# Tuning a minibinder against Spore-associated protein A

The starting design is a 79-residue minibinder that rests two helices and the edge of a strand against the strands of Spore-associated protein A from Nocardia. All structures and outcomes here are computed, not measured.

Target: MRTALLAAAAVATALTATATAPAADAAPVHQDGVVCFVHAIEPYKATAASIGAISFGFTIHCTGRPSWRTVTTKLWRFDLHDGRYYVHSERDDTSTEPDLETLYSASCTDAGILYQFHTEVVVNGFHGNWDHHSDNSDVVPLLC

Starting binder: MKILIKEEQFDIDKDEEKLQELVEIMQEITGIDEEDILDFIFNQIEDDEEQTFANPDLVVKITKKDGIIYYKVYEKINN

Co-folded model of the target and the binder:
């Protein structure tokens, strides 16, 4: 719905960037201009057992250090039984490191149920101007 | 890990007192000047998108719809 339209807007953003081959120069480059790119890490398990924790997270790359930034990462769980999405885990990161990879661990209740998981990451940043980005990983089935 | 401590809604054009309260909360969290925070509230929030602001102690989640601001403040609890 609106979330799907936002994903379509992200595609439109990529299309509008085609006119400026030197993307770094096309970004608003001011004295304080910073551009960040975020990627949602597909959820995975080190062990397949239903009790095994789920790893999820993000990578981020910025052209410089933003003055303020919040990265919110959600592990979404889709329950095929009731057809609903749940936030299985949600984490915030407030680091301003220009290059960062963060992995979180979310526990499972050992219910033995196969759910569909994916990672959503949203970045709010400020560096002379406001900046907002998001990404969603592919969906993966994981026992939990 | 976090506890809801405040939940409010207000008309952005009519309730100056609640607007100023949100601005002060956001300044405490971000350290960003009031002028830029007002720019965010009025001009940078798209309807029905949740915006999150956090520091080590607090999380604020903001949604805007038809000129109405809805926001929640959470206190983080460390284990």
């Amino acid at each position: 719905m609106r979330t799907a339209l936002l994903a379509a807007a992200a595609v439109a953003t990529a299309l509008t960037a085609t006119a400026t081959a030197p993307a770094a120069d096309a970004a608003p480059v001011h004295q304080d201009g910073v551009v960040c790119f975020v990627h949602a890490i597909e959820p995975y398990k080190a062990t397949a057992a239903s009790i095994g924790a789920i790893s999820f997270g993000f990578t981020i790359h910025c052209t410089g250090r933003p003055s303020w930034r919040t990265v919110t990462t959600k592990l979404w769980r889709f329950d095929l039984h009731d057809g609903r999405y749940y936030v299985h885990s949600e984490r915030d990161d407030t680091s301003t490191e220009p290059d960062l990879e963060t992995l979180y661990s979310a526990s499972c209740t050992d219910a033995g149920i196969l759910y569909q998981f994916h990672t959503e990451v949203v970045v709010n940043g400020f560096h002379g101007n406001w900046d907002h980005h998001s990404d969603n990983s592919d969906v993966v089935p994981l026992l939990c | 890990m976090k506890i809801l401590i405040k939940e409010e809604q207000f008309d952005i054009d009519k309730d100056e007192e609640k607007l100023q309260e949100l601005v002060e909360i956001m300044q405490e969290i971000t350290g960003i000047d009031e002028e830029d925070i007002l720019d965010f509230i009025f001009n940078q929030i798209e309807d029905d998108e949740e915006q999150t602001f956090a520091n080590p102690d607090l999380v604020v989640k903001i949604t805007k719809k038809d000129g109405i601001i809805y926001y929640k403040v959470y206190e983080k609890i460390n284990n």

The binder's T30, I32, D36, F40, Q44 and F53 gather around an aromatic patch formed by the target's W68, F126 and W130. On the binder's second strand, Q51 hydrogen-bonds to target N124 and H132, while the backbones of T52 and A54 bond to target N124 and T70. Salt bridges link binder E50 to target K74, and binder K2 and K61 to target E90.

Each round mutates the baseline, the best design so far, and is compared with it.

## Round 1: F53H

What happens when a more polar ring replaces this second-strand phenylalanine?

Prediction: F53H is tolerated, with no real change. Histidine lies against target W68 and W130 as phenylalanine does, so either ring seems to serve. The binder shifts, bringing its E49 into contact with target H132. The baseline stays.

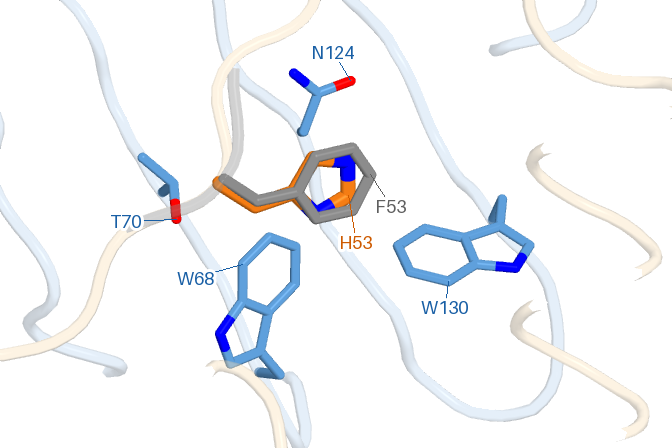
F53H near target W68, N124 and W130, with the old side chain gray, the new one orange and target residues blue. Only one of the repeated predictions is pictured each time, with dashes for its possible hydrogen bonds; a bond that most other predictions lack is treated as absent in the text.

## Round 2: A54Q

How does glutamine fare at the next position along?

Prediction: The variant binds far more weakly. A54 bonds to target T70 through its backbone and sits against D92, whereas the glutamine variant finds no reliable placement. A longer side chain may crowd this close approach.

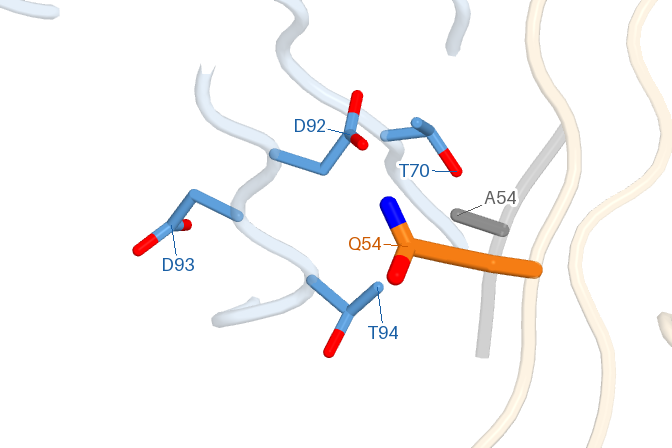
A54Q beside target T70, D92, D93 and T94.

## Round 3: Q51M and A54R

What do methionine and arginine do together on this strand?

Prediction: The pair is severely damaging. No dependable complex emerges. Methionine cannot reproduce Q51's hydrogen bonds to target N124 and H132, and arginine is bulky, even if its charge might suit target D92. Either mutation could be responsible.

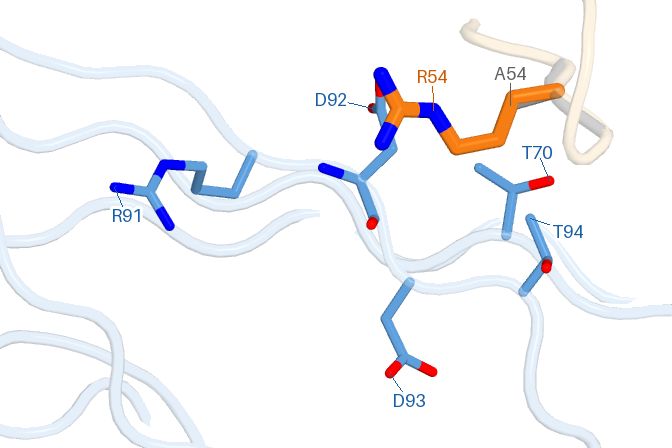
A54R, laid onto the earlier pose, near target T70, D92 and D93.

## Round 4: D48S

What follows from removing a charge in the loop before the second strand?

Prediction: Binding is essentially unchanged. Neither aspartate nor serine touches the target consistently, which probably explains the indifference. D48 stays.

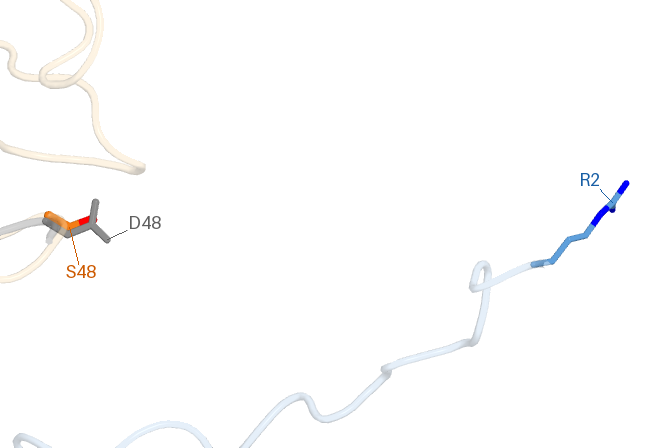
D48S with target R2.

## Round 5: A54W

How does the strand respond to tryptophan at 54?

Prediction: A54W is highly damaging. The model no longer settles on a bound arrangement. A large, rigid ring plausibly cannot fit where alanine's methyl group meets target D92.

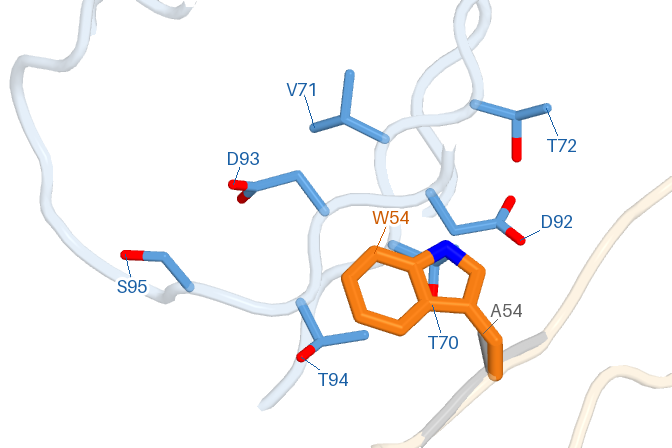
A54W, laid onto the earlier pose, among target T70, T72, D92 and T94.

## Round 6: F53L

What if position 53 carries leucine?

Prediction: The variant binds more tightly and becomes the baseline. Leucine keeps the contact with target W68 and exchanges W130 for N124, while binder K2 loses its salt bridge to target E90. A compact, branched hydrophobe may fit here more comfortably than a flat ring.

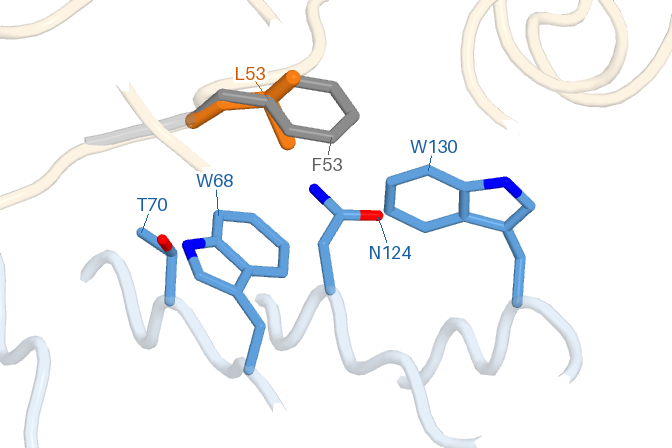
F53L among target W68, T70, N124 and W130.

## Round 7: I29D

What does an acid do in the first helix?

Prediction: I29D is damaging. Both residues only graze target W68, but the second strand's contacts rearrange. It gains bonds to target R69 and T70, yet loses the E50 salt bridge and both Q51 hydrogen bonds. Replacing a hydrophobe with a charge may disturb the binder's own packing.

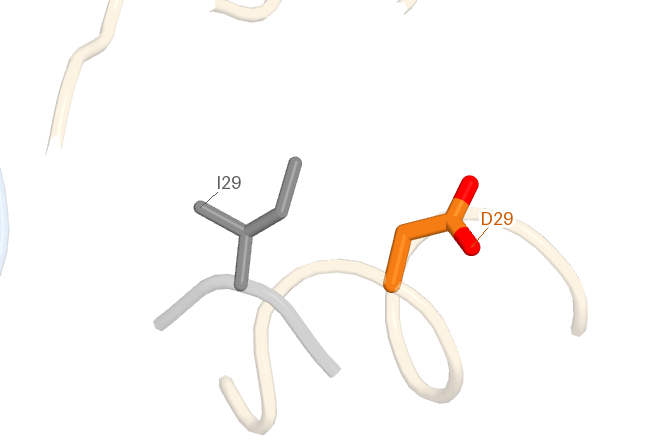
I29D, with the old binder laid onto the new pose and no target residue close enough to draw.

## Round 8: N55H and P56E

How do two mutations at the end of the second strand play out?

Prediction: Together they weaken binding. Position 55 brushes target T94 before and after, while 56 loses its faint touch there. Such marginal contacts do not explain the result, and neither mutation can be singled out.

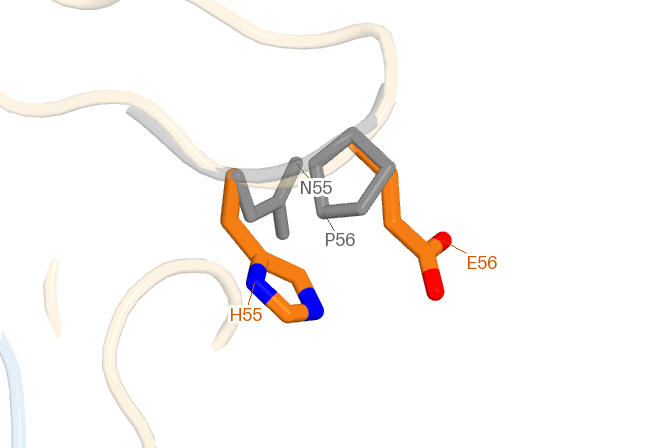
N55H and P56E, with the old binder laid onto the new pose and no target residue in range.

## Round 9: A54H

How does histidine compare with alanine at 54?

Prediction: Binding is much weaker. Yet histidine touches more of the target, lying against T70, D92 and D93 and hydrogen-bonding to T70 and the V71 backbone. Every larger residue tried here fares badly, suggesting that a close strand approach matters more than added contacts.

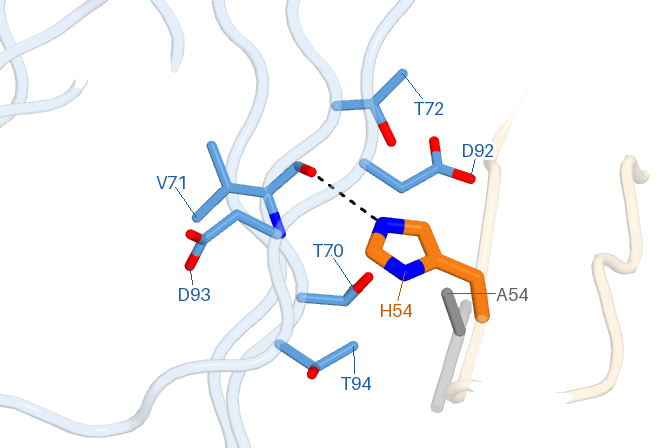
A54H among target T70, V71, D92 and D93.

## Round 10: I32V

What comes of trimming one carbon from the loop between the helices?

Prediction: The trim is tolerated, without a clear gain. Valine lets go of target W68 but keeps F126 and W130. As the binder shifts, its I37 reaches W130 and its A54 backbone bonds to W68, perhaps compensating. The baseline keeps I32.

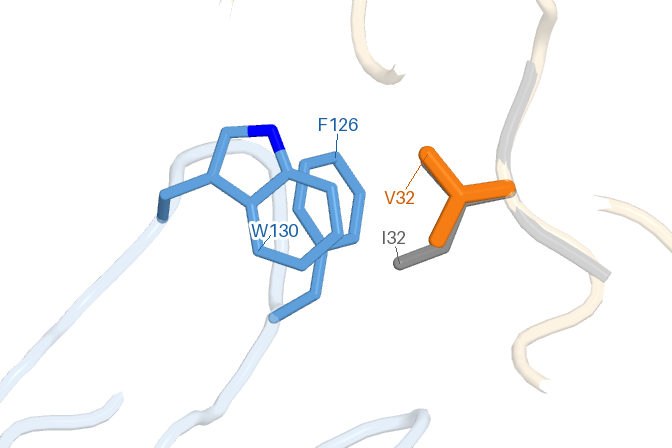
I32V near target F126 and W130, with the old binder laid onto the new pose.

## Round 11: L53Y

What is the effect of tyrosine in place of leucine?

Prediction: L53Y is strongly damaging. Tyrosine adds target W130 to leucine's partners, and the A54 backbone gains a bond to W68. However, binder I32 leaves W68 and Q51 loses both hydrogen bonds. The largest residue tried at 53 probably displaces its neighbors.

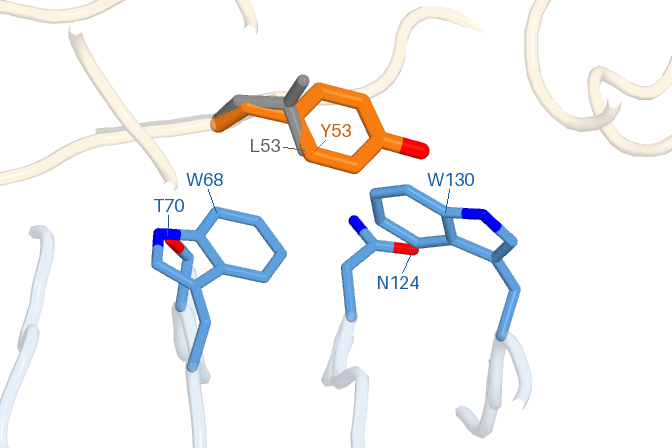
L53Y among target W68, T70, N124 and W130.

## Round 12: Q51R

How does arginine behave at 51 on the second strand?

Prediction: Q51R is advantageous and joins the baseline. Arginine preserves the hydrogen bonds to target N124 and H132 and also rests against H132. Its long chain and flat guanidinium group seem able to bond and pack at once.

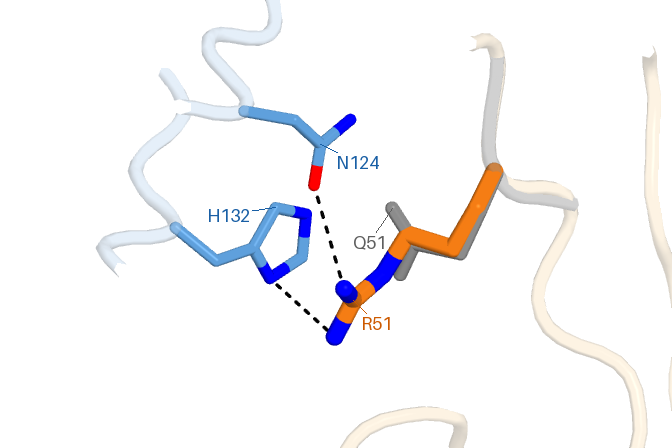
Q51R with target N124 and H132, the old binder laid onto the new pose.

## Round 13: I32V and D36Y

What happens when the loop valine is paired with tyrosine in the second helix?

Prediction: The pair binds more tightly, and both mutations are carried forward. V32 again gives up target W68 while holding F126 and W130. Y36 retains aspartate's F126 contact and backbone bond to W130, and adds packing against W130. A ring plausibly suits this aromatic patch, but the gain belongs to the pair, since I32V alone is neutral on an earlier baseline.

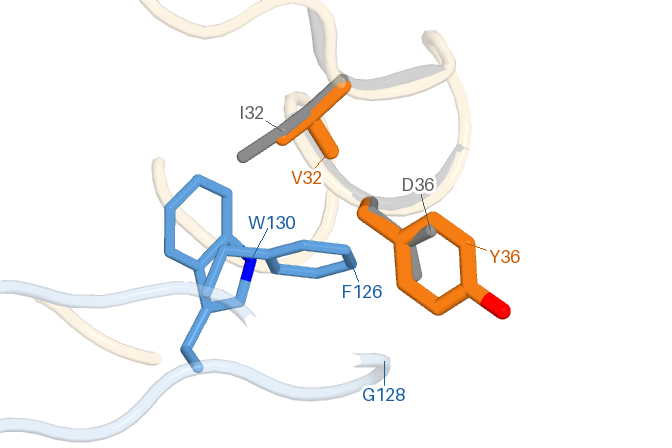
I32V and D36Y near target F126, G128 and W130, with the old binder laid onto the new pose.

## Round 14: V32A

What if position 32 shrinks to alanine?

Prediction: V32A is tolerated, leaving the baseline as it is. Alanine still meets target F126 and W130, while binder I29 gains contact with W68 and T30 with W130. These neighbors may make up for the lost bulk.

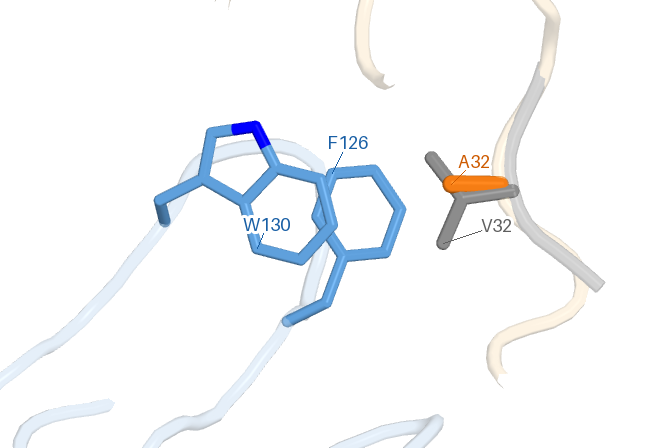
V32A beside target F126 and W130.

## Round 15: Y36E

How does glutamate compare with tyrosine at 36?

Prediction: Binding stays about level. Glutamate keeps the target F126 contact and the backbone bond to W130, losing only the W130 packing. The ring therefore looks dispensable, which cautions against crediting it alone for round 13. Y36 stays.

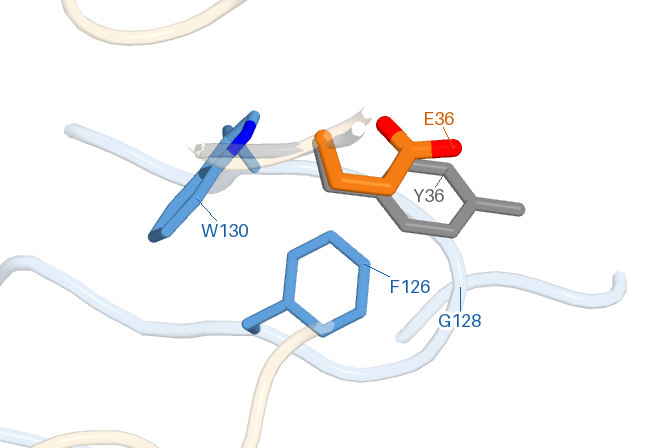
Y36E near target F126, G128 and W130.

## Round 16: V32E

And what does glutamate do at 32?

Prediction: Here it is very damaging. Glutamate hydrogen-bonds to target S67 and still touches F126, but both it and binder Y36 lose their packing against W130. Isoleucine, valine and alanine all serve here, so the likely cost is a charge pushed into a nonpolar patch.

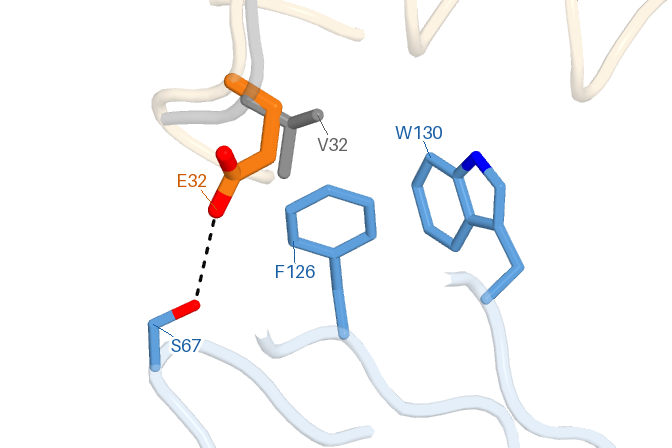
V32E with target S67, F126 and W130.

## Round 17: R51F

What results from an aromatic ring at 51?

Prediction: The variant binds far more weakly. Phenylalanine rests on target H132 but cannot hydrogen-bond to it or to N124, and binder Y36 no longer packs against W130. Packing alone appears insufficient at 51.

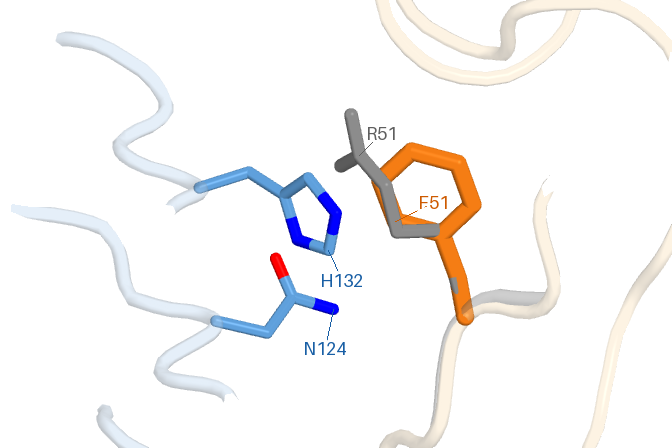
R51F near target N124 and H132, with the old binder laid onto the new pose.

## Round 18: F40A and E49L

How does alanine in the second helix combine with leucine in the following loop?

Prediction: The combination is severely damaging. In the baseline, F40 lies against target W130 and E49 only skims H132, while the variant has no trustworthy docked position. Losing the large ring is the likelier cause, though neither mutation is tested alone.

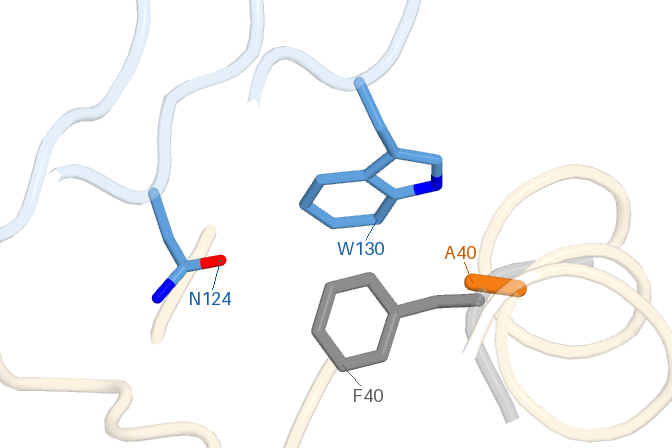
F40A, laid onto the earlier pose, near target N124 and W130.

## Round 19: R51E

What does reversing the charge at 51 do?

Prediction: R51E weakens binding, so arginine stays. Glutamate still hydrogen-bonds to target N124 and H132, but the H132 packing disappears and the binder shifts. Keeping those bonds may explain why it costs less than phenylalanine.

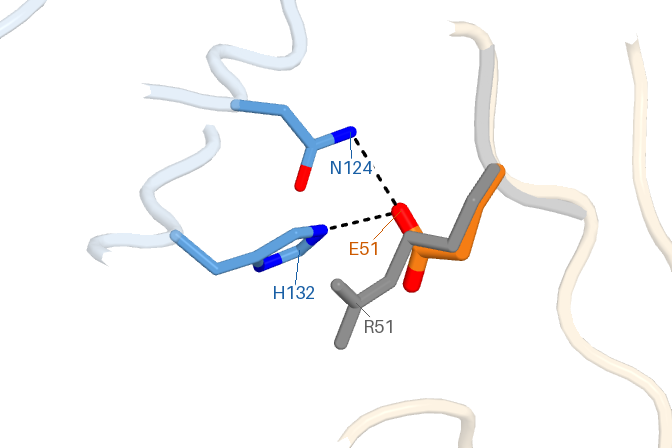
R51E with target N124 and H132.

## The resulting design

The best design carries I32V, D36Y, Q51R and F53L. It is predicted to bind far more tightly than the start, with a confidently modelled interface.

Final binder: MKILIKEEQFDIDKDEEKLQELVEIMQEITGVDEEYILDFIFNQIEDDEERTLANPDLVVKITKKDGIIYYKVYEKINN

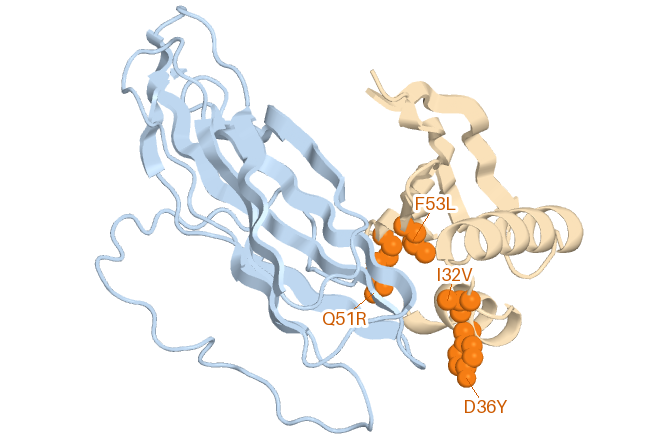
The final complex, with the target pale blue, the binder pale orange and side chains that differ from the start as orange spheres.

## What this target wants

The predictions favor covering the target's aromatic patch. Binder T30 and L53 meet W68, V32 and Y36 meet F126 and W130, and I37, F40 and Q44 further surround W130. Position 32 suits a small or medium nonpolar residue, while 36 accepts tyrosine or glutamate. F40 is probably worth keeping.

Along the second strand, they favor arginine at 51 to bond with target N124 and H132 and pack against the latter, leucine at 53, and alanine at 54. The backbones of binder T52 and A54 bond to target N124, W68 and T70, flanked by salt bridges from binder E50 to target K74 and binder K61 to target E90.

The changes predicted to be damaging, and so best avoided, include anything bulkier than alanine at 54, tyrosine at 53, phenylalanine or glutamate at 51, an acid at 29 or 32, and the pairs N55H with P56E and F40A with E49L.